# Side-chain changes at a nanobody interface with a DUF1801 protein

The surface covered by the starting nanobody combined a short helical segment with neighbouring strands of the target, a DUF1801 domain-containing protein from a Nanoarchaeales archaeon. All structures and binding outcomes were computed by a model, and none was measured experimentally.

Target sequence: MKHTKFENLDVKREYYKFPKKMQTKMLELREIIFEVANNNKNIGKISETLKWGEPTYQANQSKTGSPIKINYKQEMGTNFSMYVMSSTDLIETFKKNYPKTFYYTGTREVIINSNKKIPRKEIYHCIELALTYKFKETSKKKK

Starting nanobody: EVQLVESGGGLVQAGGSLRLSCVASGIDVRNSLLAWYRQPPGNERDWVATILPFGTSYADSVKGRFTVSRDNAKNTLYLQMNSLEPEDTATYYCWDYPNKIWGQGTLVTVSS

Predicted complex (target, then binder):
Amino acid sequence: MKHTKFENLDVKREYYKFPKKMQTKMLELREIIFEVANNNKNIGKISETLKWGEPTYQANQSKTGSPIKINYKQEMGTNFSMYVMSSTDLIETFKKNYPKTFYYTGTREVIINSNKKIPRKEIYHCIELALTYKFKETSKKKK
Amino acid sequence: EVQLVESGGGLVQAGGSLRLSCVASGIDVRNSLLAWYRQPPGNERDWVATILPFGTSYADSVKGRFTVSRDNAKNTLYLQMNSLEPEDTATYYCWDYPNKIWGQGTLVTVSS
């Protein structure tokens, strides 16, 4: 599998701690994040870091997008999670667009089944919405 | 408001079986992310099992002996515990992941 080079080796090490079956799917999601950024000029270069030990992706060019976090816990069985900022309405937007594609919980979590093909069109759009998110209260403060 | 009420605990001999119940209100167990945890005397809460819309998972210590299931009509989560061992002695809690709500717990004591 081709994948984008890891410039942050701590993140690389974290991915290789996950069970092998999960690694493949989680790395595929990582590649989609970079693909979205490469295809959208408003996103620009992606910062890949660990936040609280978890792979985290942030658009460097925009200060207003939501970070994306990816993680796996054994309690989730064969499922892993993509997280967005809790202060956004992104989960509500994802539910409206894709009510049956993923399991959604709370204000920040999208649960993805690793035993199925990742729905690339749907997750691509969700990632783009997150990375281009405009905080509504920022507009009010400009006045 | 979410409420979870556990029942079915008690004293059982090693090798025996018990079925715990967790009756939910304020959520629909059909589409919920629910878990069982247990707290042995003097210890922290340990994860036991999770049920999601897309499957189940179990801690290694209970695999093959415990089964989580749900009854959508009764809005109830079950934990069937077979081949019980003294190490299974604990207070068992139902946990609603999205709302971060615990039940009150039900005590299981396994005697040798």

Numbering is sequential along each chain, not by an antibody scheme. The binder initially met target Gln74, Glu75 and Met76 in the helix, and Tyr103, Thr105 and Glu109 in the strands. Every change was made in the binder, and each variant was compared with its parent, the best design up to that point.

1. P53F/P98D replaced prolines that rested against target Tyr103 (from CDR2) and Thr105 (from CDR3), respectively. Predicted binding was weaker. Phe53 still met Tyr103, and Asp98 hydrogen-bonded to Tyr103 and Thr105. The contacts did not explain the loss, although removing prolines may have loosened the loops.

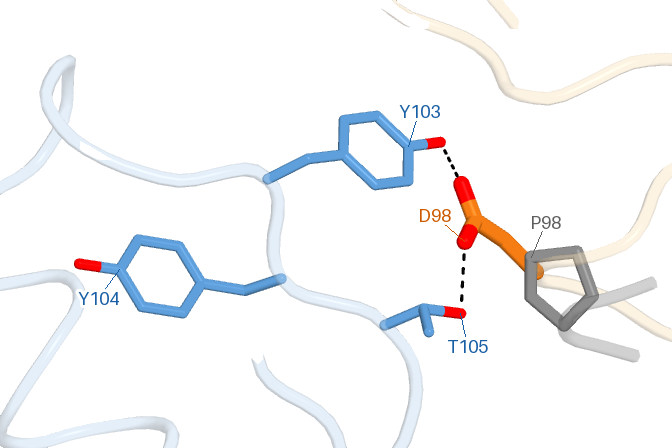
P98D beside target Tyr103, Tyr104 and Thr105, with the old side chain gray, the new one orange and target residues blue. Each close-up shows one of several predicted models, with close polar atoms joined by dashes; a bond that most other predictions lack is treated as absent in the text.

2. N31E/S32A altered CDR1, where Asn31 made a backbone hydrogen bond to target Tyr103 and Ser32 only grazed it. Predicted binding was essentially unchanged. Both contacts persisted, probably because neither relied on a particular side chain.

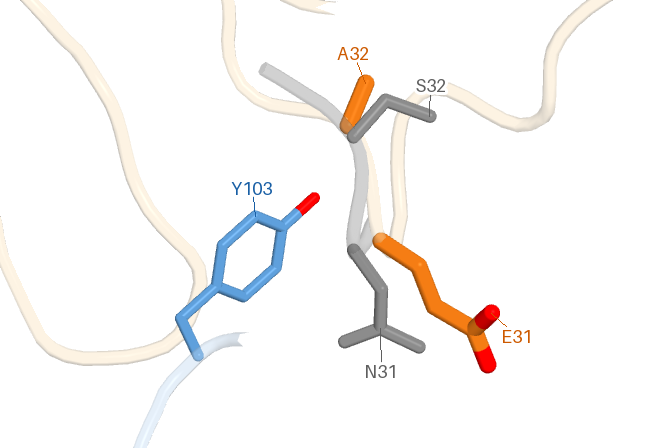
N31E/S32A beside target Tyr103.

3. L33G/P53N/S57T changed Leu33, which lay against target Met76 and Tyr103; Pro53, also against Tyr103; and Ser57, hydrogen-bonded to the Glu75 backbone. The combination was predicted to impair binding severely, and no reliable pose emerged. Losing the leucine's nonpolar surface was a plausible but untested cause.

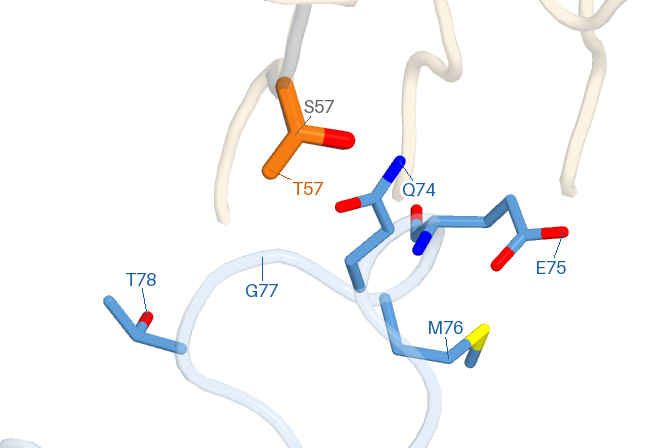
S57T, overlaid on the parent's pose, with target Gln74 to Thr78.

4. D28T/Y97R changed Asp28, which had no stable target contact, and Tyr97 in CDR3, which touched and hydrogen-bonded to target Glu109. Predicted binding stayed about level. Thr28 remained uninvolved, while Arg97 formed salt bridges with Glu75 and Glu109, contacted Met76 and hydrogen-bonded to Tyr83. The cost of desolvating these charges may have offset their pairing.

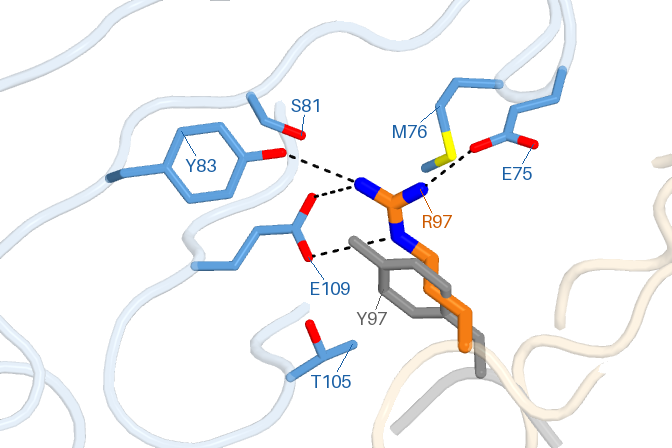
Y97R among target Glu75, Met76, Ser81, Tyr83, Thr105 and Glu109.

5. N31I/T50Y/S57Q replaced Asn31, whose backbone bonded to target Tyr103, and two CDR2 residues that hydrogen-bonded to the Glu75 backbone. Predicted binding was much weaker, and the model could not place the binder with confidence. The larger side chains at 50 and 57 may have crowded an approach suited to small hydroxyl groups.

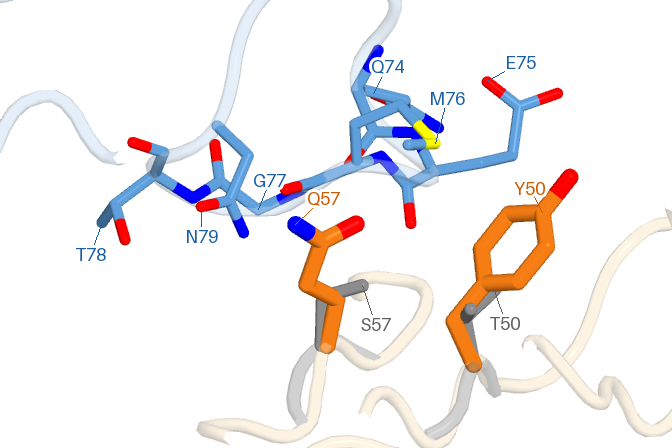
T50Y/S57Q, overlaid on the parent's pose, with target Gln74 to Asn79.

6. Y97N alone exchanged the ring that met target Glu109 for a short amide. This was predicted to impair binding and left the pose uncertain. Asparagine probably offered too little reach and nonpolar surface to substitute for tyrosine.

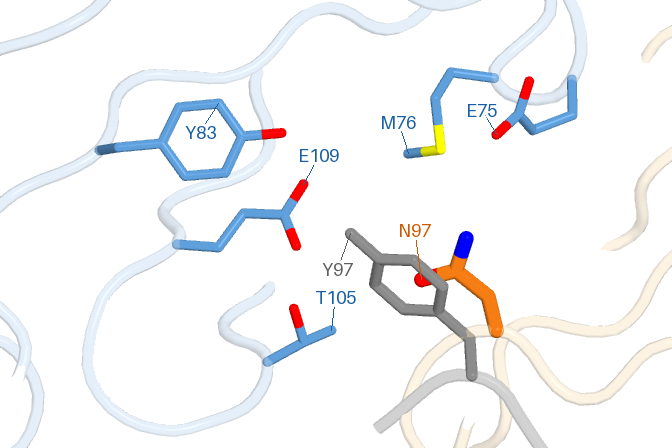
Y97N near target Glu75, Met76, Tyr83, Thr105 and Glu109.

7. S32A/L52D/T56I changed Ser32 and Leu52, which brushed target Tyr103 and Asn79, respectively, and Thr56, which had no steady contact. Predicted binding was much stronger, and this variant became the parent. The pose shifted, and Asp52 hydrogen-bonded to target Thr78, Asn79 and Asn113. Binder Thr50 gained contact with Met76 and Gly77, and the Phe54 backbone bonded to Asn115. Leu33 left Met76, while Pro53 and Phe54 no longer packed against Tyr103. Since Ala32 and Ile56 added no contacts, a carboxylate meeting hydroxyl and amide donors was the likeliest explanation, though it was not tested alone.

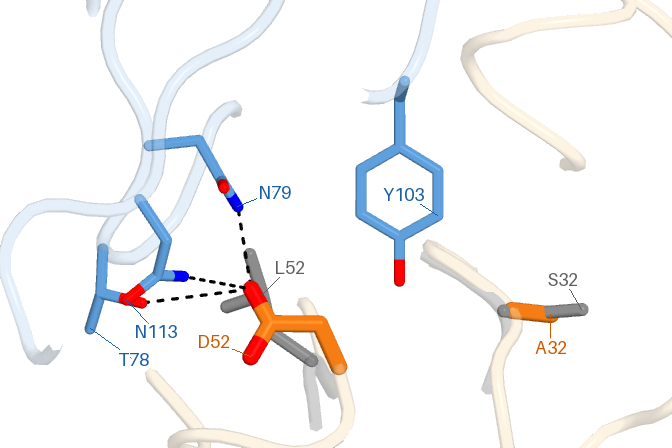
L52D/S32A with target Thr78, Asn79, Tyr103 and Asn113, the parent overlaid on the variant's pose.

8. N31I/F54N/P98Q changed Asn31 and Pro98, both at target Tyr103, and Phe54, which lay against Asn113 and Lys116 and bonded through its backbone to Asn115. Predicted binding hardly moved. The replacements kept these contacts, and Gln98 added a hydrogen bond to the Tyr104 backbone. Binder Tyr97 traded Glu109 and Ile111 for bonds to Glu75 and Thr105, so gains and losses may have cancelled.

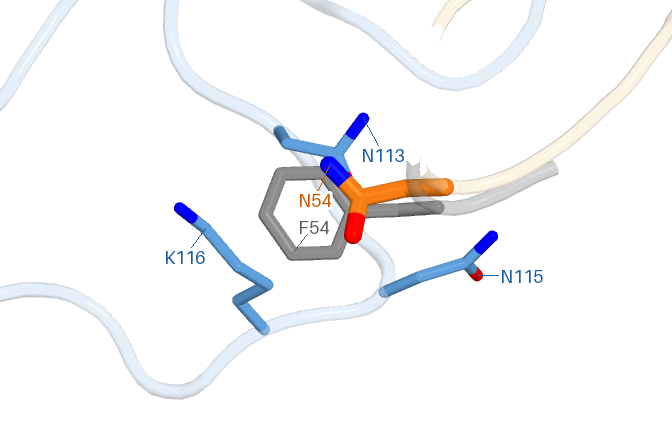
F54N beside target Asn113, Asn115 and Lys116.

9. L33F/D52S/Y97P replaced Leu33, against target Tyr103 and Ile111; Asp52, bonded to Thr78, Asn79 and Asn113; and Tyr97, against Met76, Glu109 and Ile111. Predicted binding weakened sharply, with no dependable pose. Serine probably could not sustain the aspartate's network, but a bulkier residue at 33 or a proline-constrained CDR3 could also have been responsible.

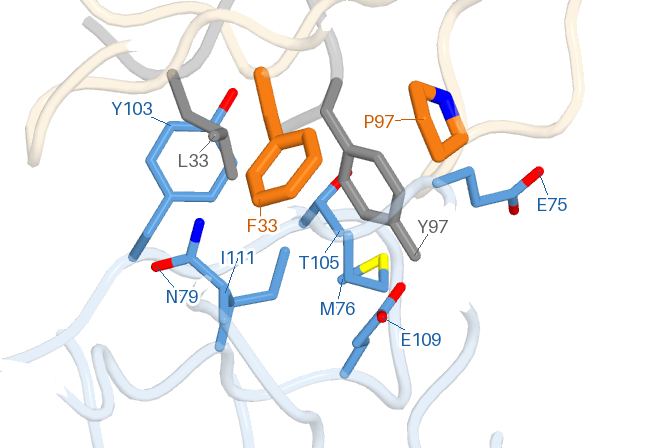
L33F/Y97P near target Glu75, Met76, Asn79, Tyr103, Thr105, Glu109 and Ile111.

10. L33I/Y97R changed the same leucine and tyrosine, which shared contact with target Ile111. The pair was predicted to improve binding and was carried forward. Ile33 retained Tyr103 and Ile111, while Arg97 lay along Met76 and Ile111, hydrogen-bonded to Ser81 and formed a salt bridge with Glu109. Binder Thr50 lost contact with Met76. Arginine had brought no evident gain in variant 4, so either the shifted pose suited it better or isoleucine supplied the benefit.

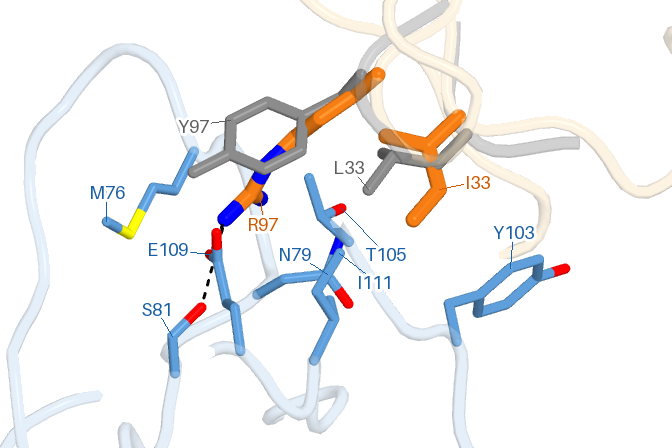
Y97R/L33I among target Met76, Asn79, Ser81, Tyr103, Thr105, Glu109 and Ile111.

11. Y58H/R97I replaced Tyr58, which skimmed target Gln74, and Arg97, with its packing and its bonds to Ser81 and Glu109. Predicted binding was comparable to the parent's. His58 made no stable contact, and Ile97 kept only Met76. The salt bridge therefore appeared dispensable, perhaps because nonpolar contact with Met76 compensated.

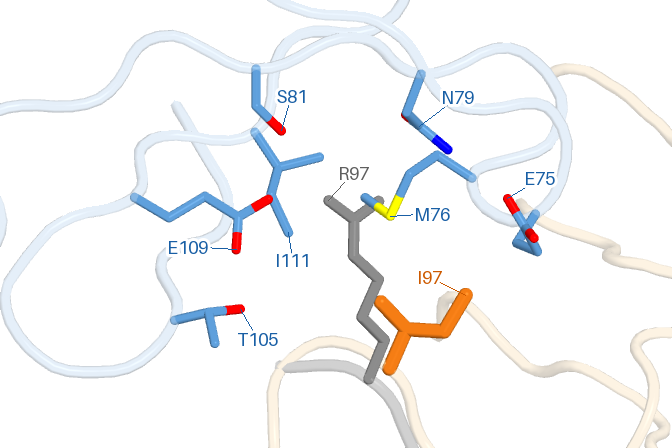
R97I near target Glu75, Met76, Asn79, Ser81, Thr105, Glu109 and Ile111.

12. I33L/D52W/P98K changed Ile33, against target Tyr103 and Ile111; Asp52, bonded to Thr78 and Asn79; and Pro98, against Tyr103. Predicted binding was far weaker. Trp52 lay against Met76 and Ile111 without the aspartate's hydrogen bonds, Leu33 kept only Tyr103, and Lys98 merely grazed Thr105. Binder Pro53 regained Tyr103, but the Thr50–Gly77, Phe54–Asn115 and Arg97–Met76 contacts disappeared. The bulky indole may have dislodged CDR2 from its polar site.

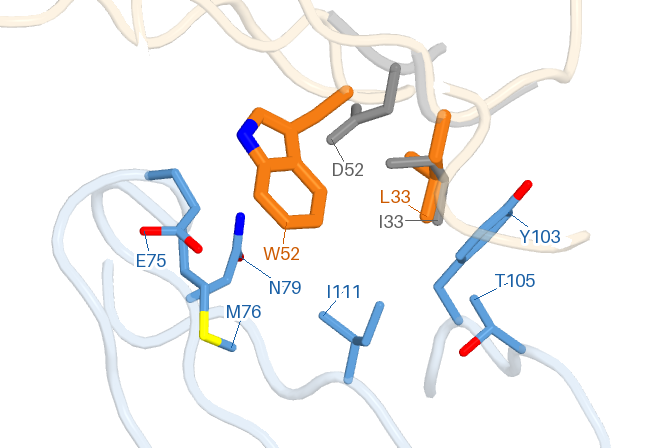
D52W/I33L with target Glu75, Met76, Asn79, Tyr103, Thr105 and Ile111, the parent overlaid on the variant's pose.

13. N31D/I33N/P53E altered three residues around target Tyr103: Asn31 bonded to it through the backbone, Ile33 lay against it and Ile111, and Pro53 touched it lightly. The changes were predicted to impair binding greatly, and no trustworthy pose was found. An amide at 33 probably suited this hydrophobic patch poorly, although the added negative charges may have contributed.

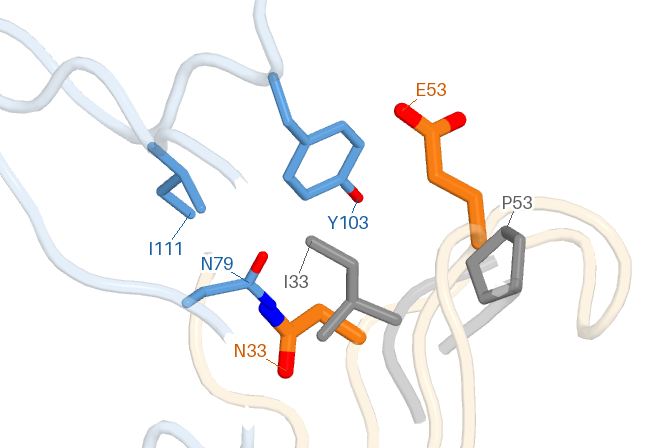
I33N/P53E near target Asn79, Tyr103 and Ile111.

14. R97K/P98K replaced Arg97, which engaged target Met76, Ser81, Glu109 and Ile111, and Pro98, against Tyr103. Predicted binding was much weaker. Lys97 kept the salt bridge and Ile111 but lost Met76 and Ser81. Lys98 still met Tyr103, and both lysines made backbone bonds to Thr105. The Asn31–Tyr103 and Thr50–Gly77 contacts vanished, suggesting that the altered CDR3 disturbed the seating of the other loops.

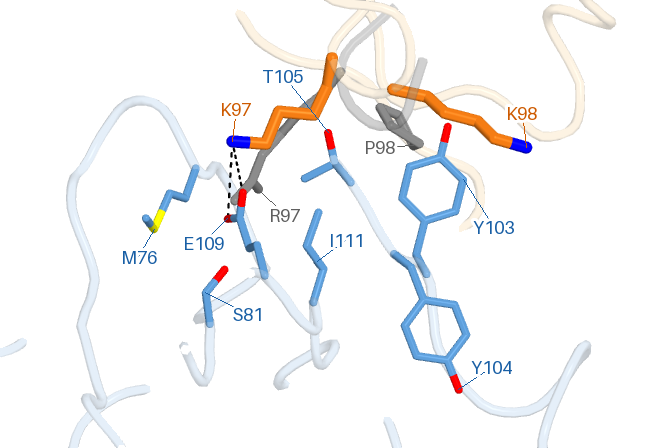
R97K/P98K among target Met76, Ser81, Tyr103, Tyr104, Thr105, Glu109 and Ile111.

15. Y58F removed the hydroxyl from a CDR2 residue in marginal contact with target Gln74. It made no appreciable difference to predicted binding. Phe58 touched Gln74 just as lightly, consistent with a peripheral position.

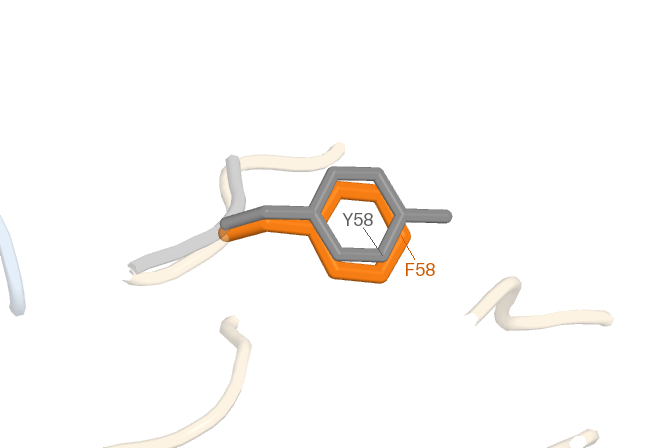
Y58F, with no target residue near enough to be drawn.

16. F54T replaced the ring lying against target Asn113 and Lys116, at the position whose backbone bonded to Asn115. Predicted binding was stronger, and the change was retained. Thr54 preserved these contacts, packed against Asn115 and added hydrogen bonds to Thr78, Asn113 and Asn115. Its hydroxyl probably matched polar groups that phenylalanine could not satisfy. Asn54 had made no such additional bonds in variant 8, suggesting that geometry mattered as well as polarity.

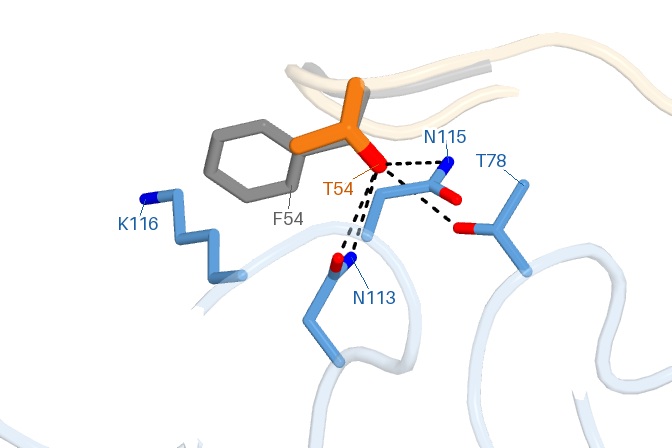
F54T among target Thr78, Asn113, Asn115 and Lys116.

The best design was variant 16, carrying S32A/L33I/L52D/F54T/T56I/Y97R. Its interface was modelled with confidence, and its predicted binding was much stronger than that of the starting nanobody.

Final nanobody: EVQLVESGGGLVQAGGSLRLSCVASGIDVRNAILAWYRQPPGNERDWVATIDPTGISYADSVKGRFTVSRDNAKNTLYLQMNSLEPEDTATYYCWDRPNKIWGQGTLVTVSS

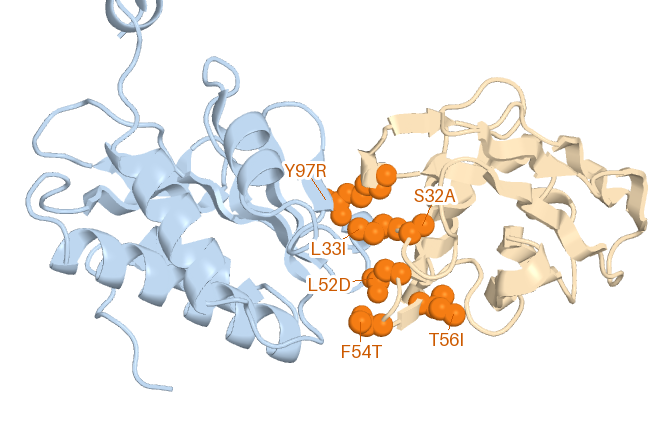
The final complex, with the target pale blue, the binder pale orange and side chains differing from the start as orange spheres.

The predictions favored compact hydrogen-bonding residues in CDR2, namely Asp52 and Thr54, against the polar cluster of target Thr78, Asn79, Asn113 and Asn115. They also favored an aliphatic residue at binder position 33 against Tyr103 and Ile111. Position 97 appeared to need enough nonpolar surface to meet Met76: arginine provided this along with bonds to Ser81 and Glu109, but isoleucine was tolerated. Binder Trp47, Thr50 and Ser57 covered target Gln74, Glu75 and Gly77, while positions 31 and 58 accepted varied side chains.

The predictions disfavored asparagine at 97, the only loss traced to a single change. With less certainty, because they came in combinations, they also argued against glycine or asparagine at 33, larger residues at 50 and 57, serine or tryptophan at 52, replacement of Pro53, and charged residues at 98.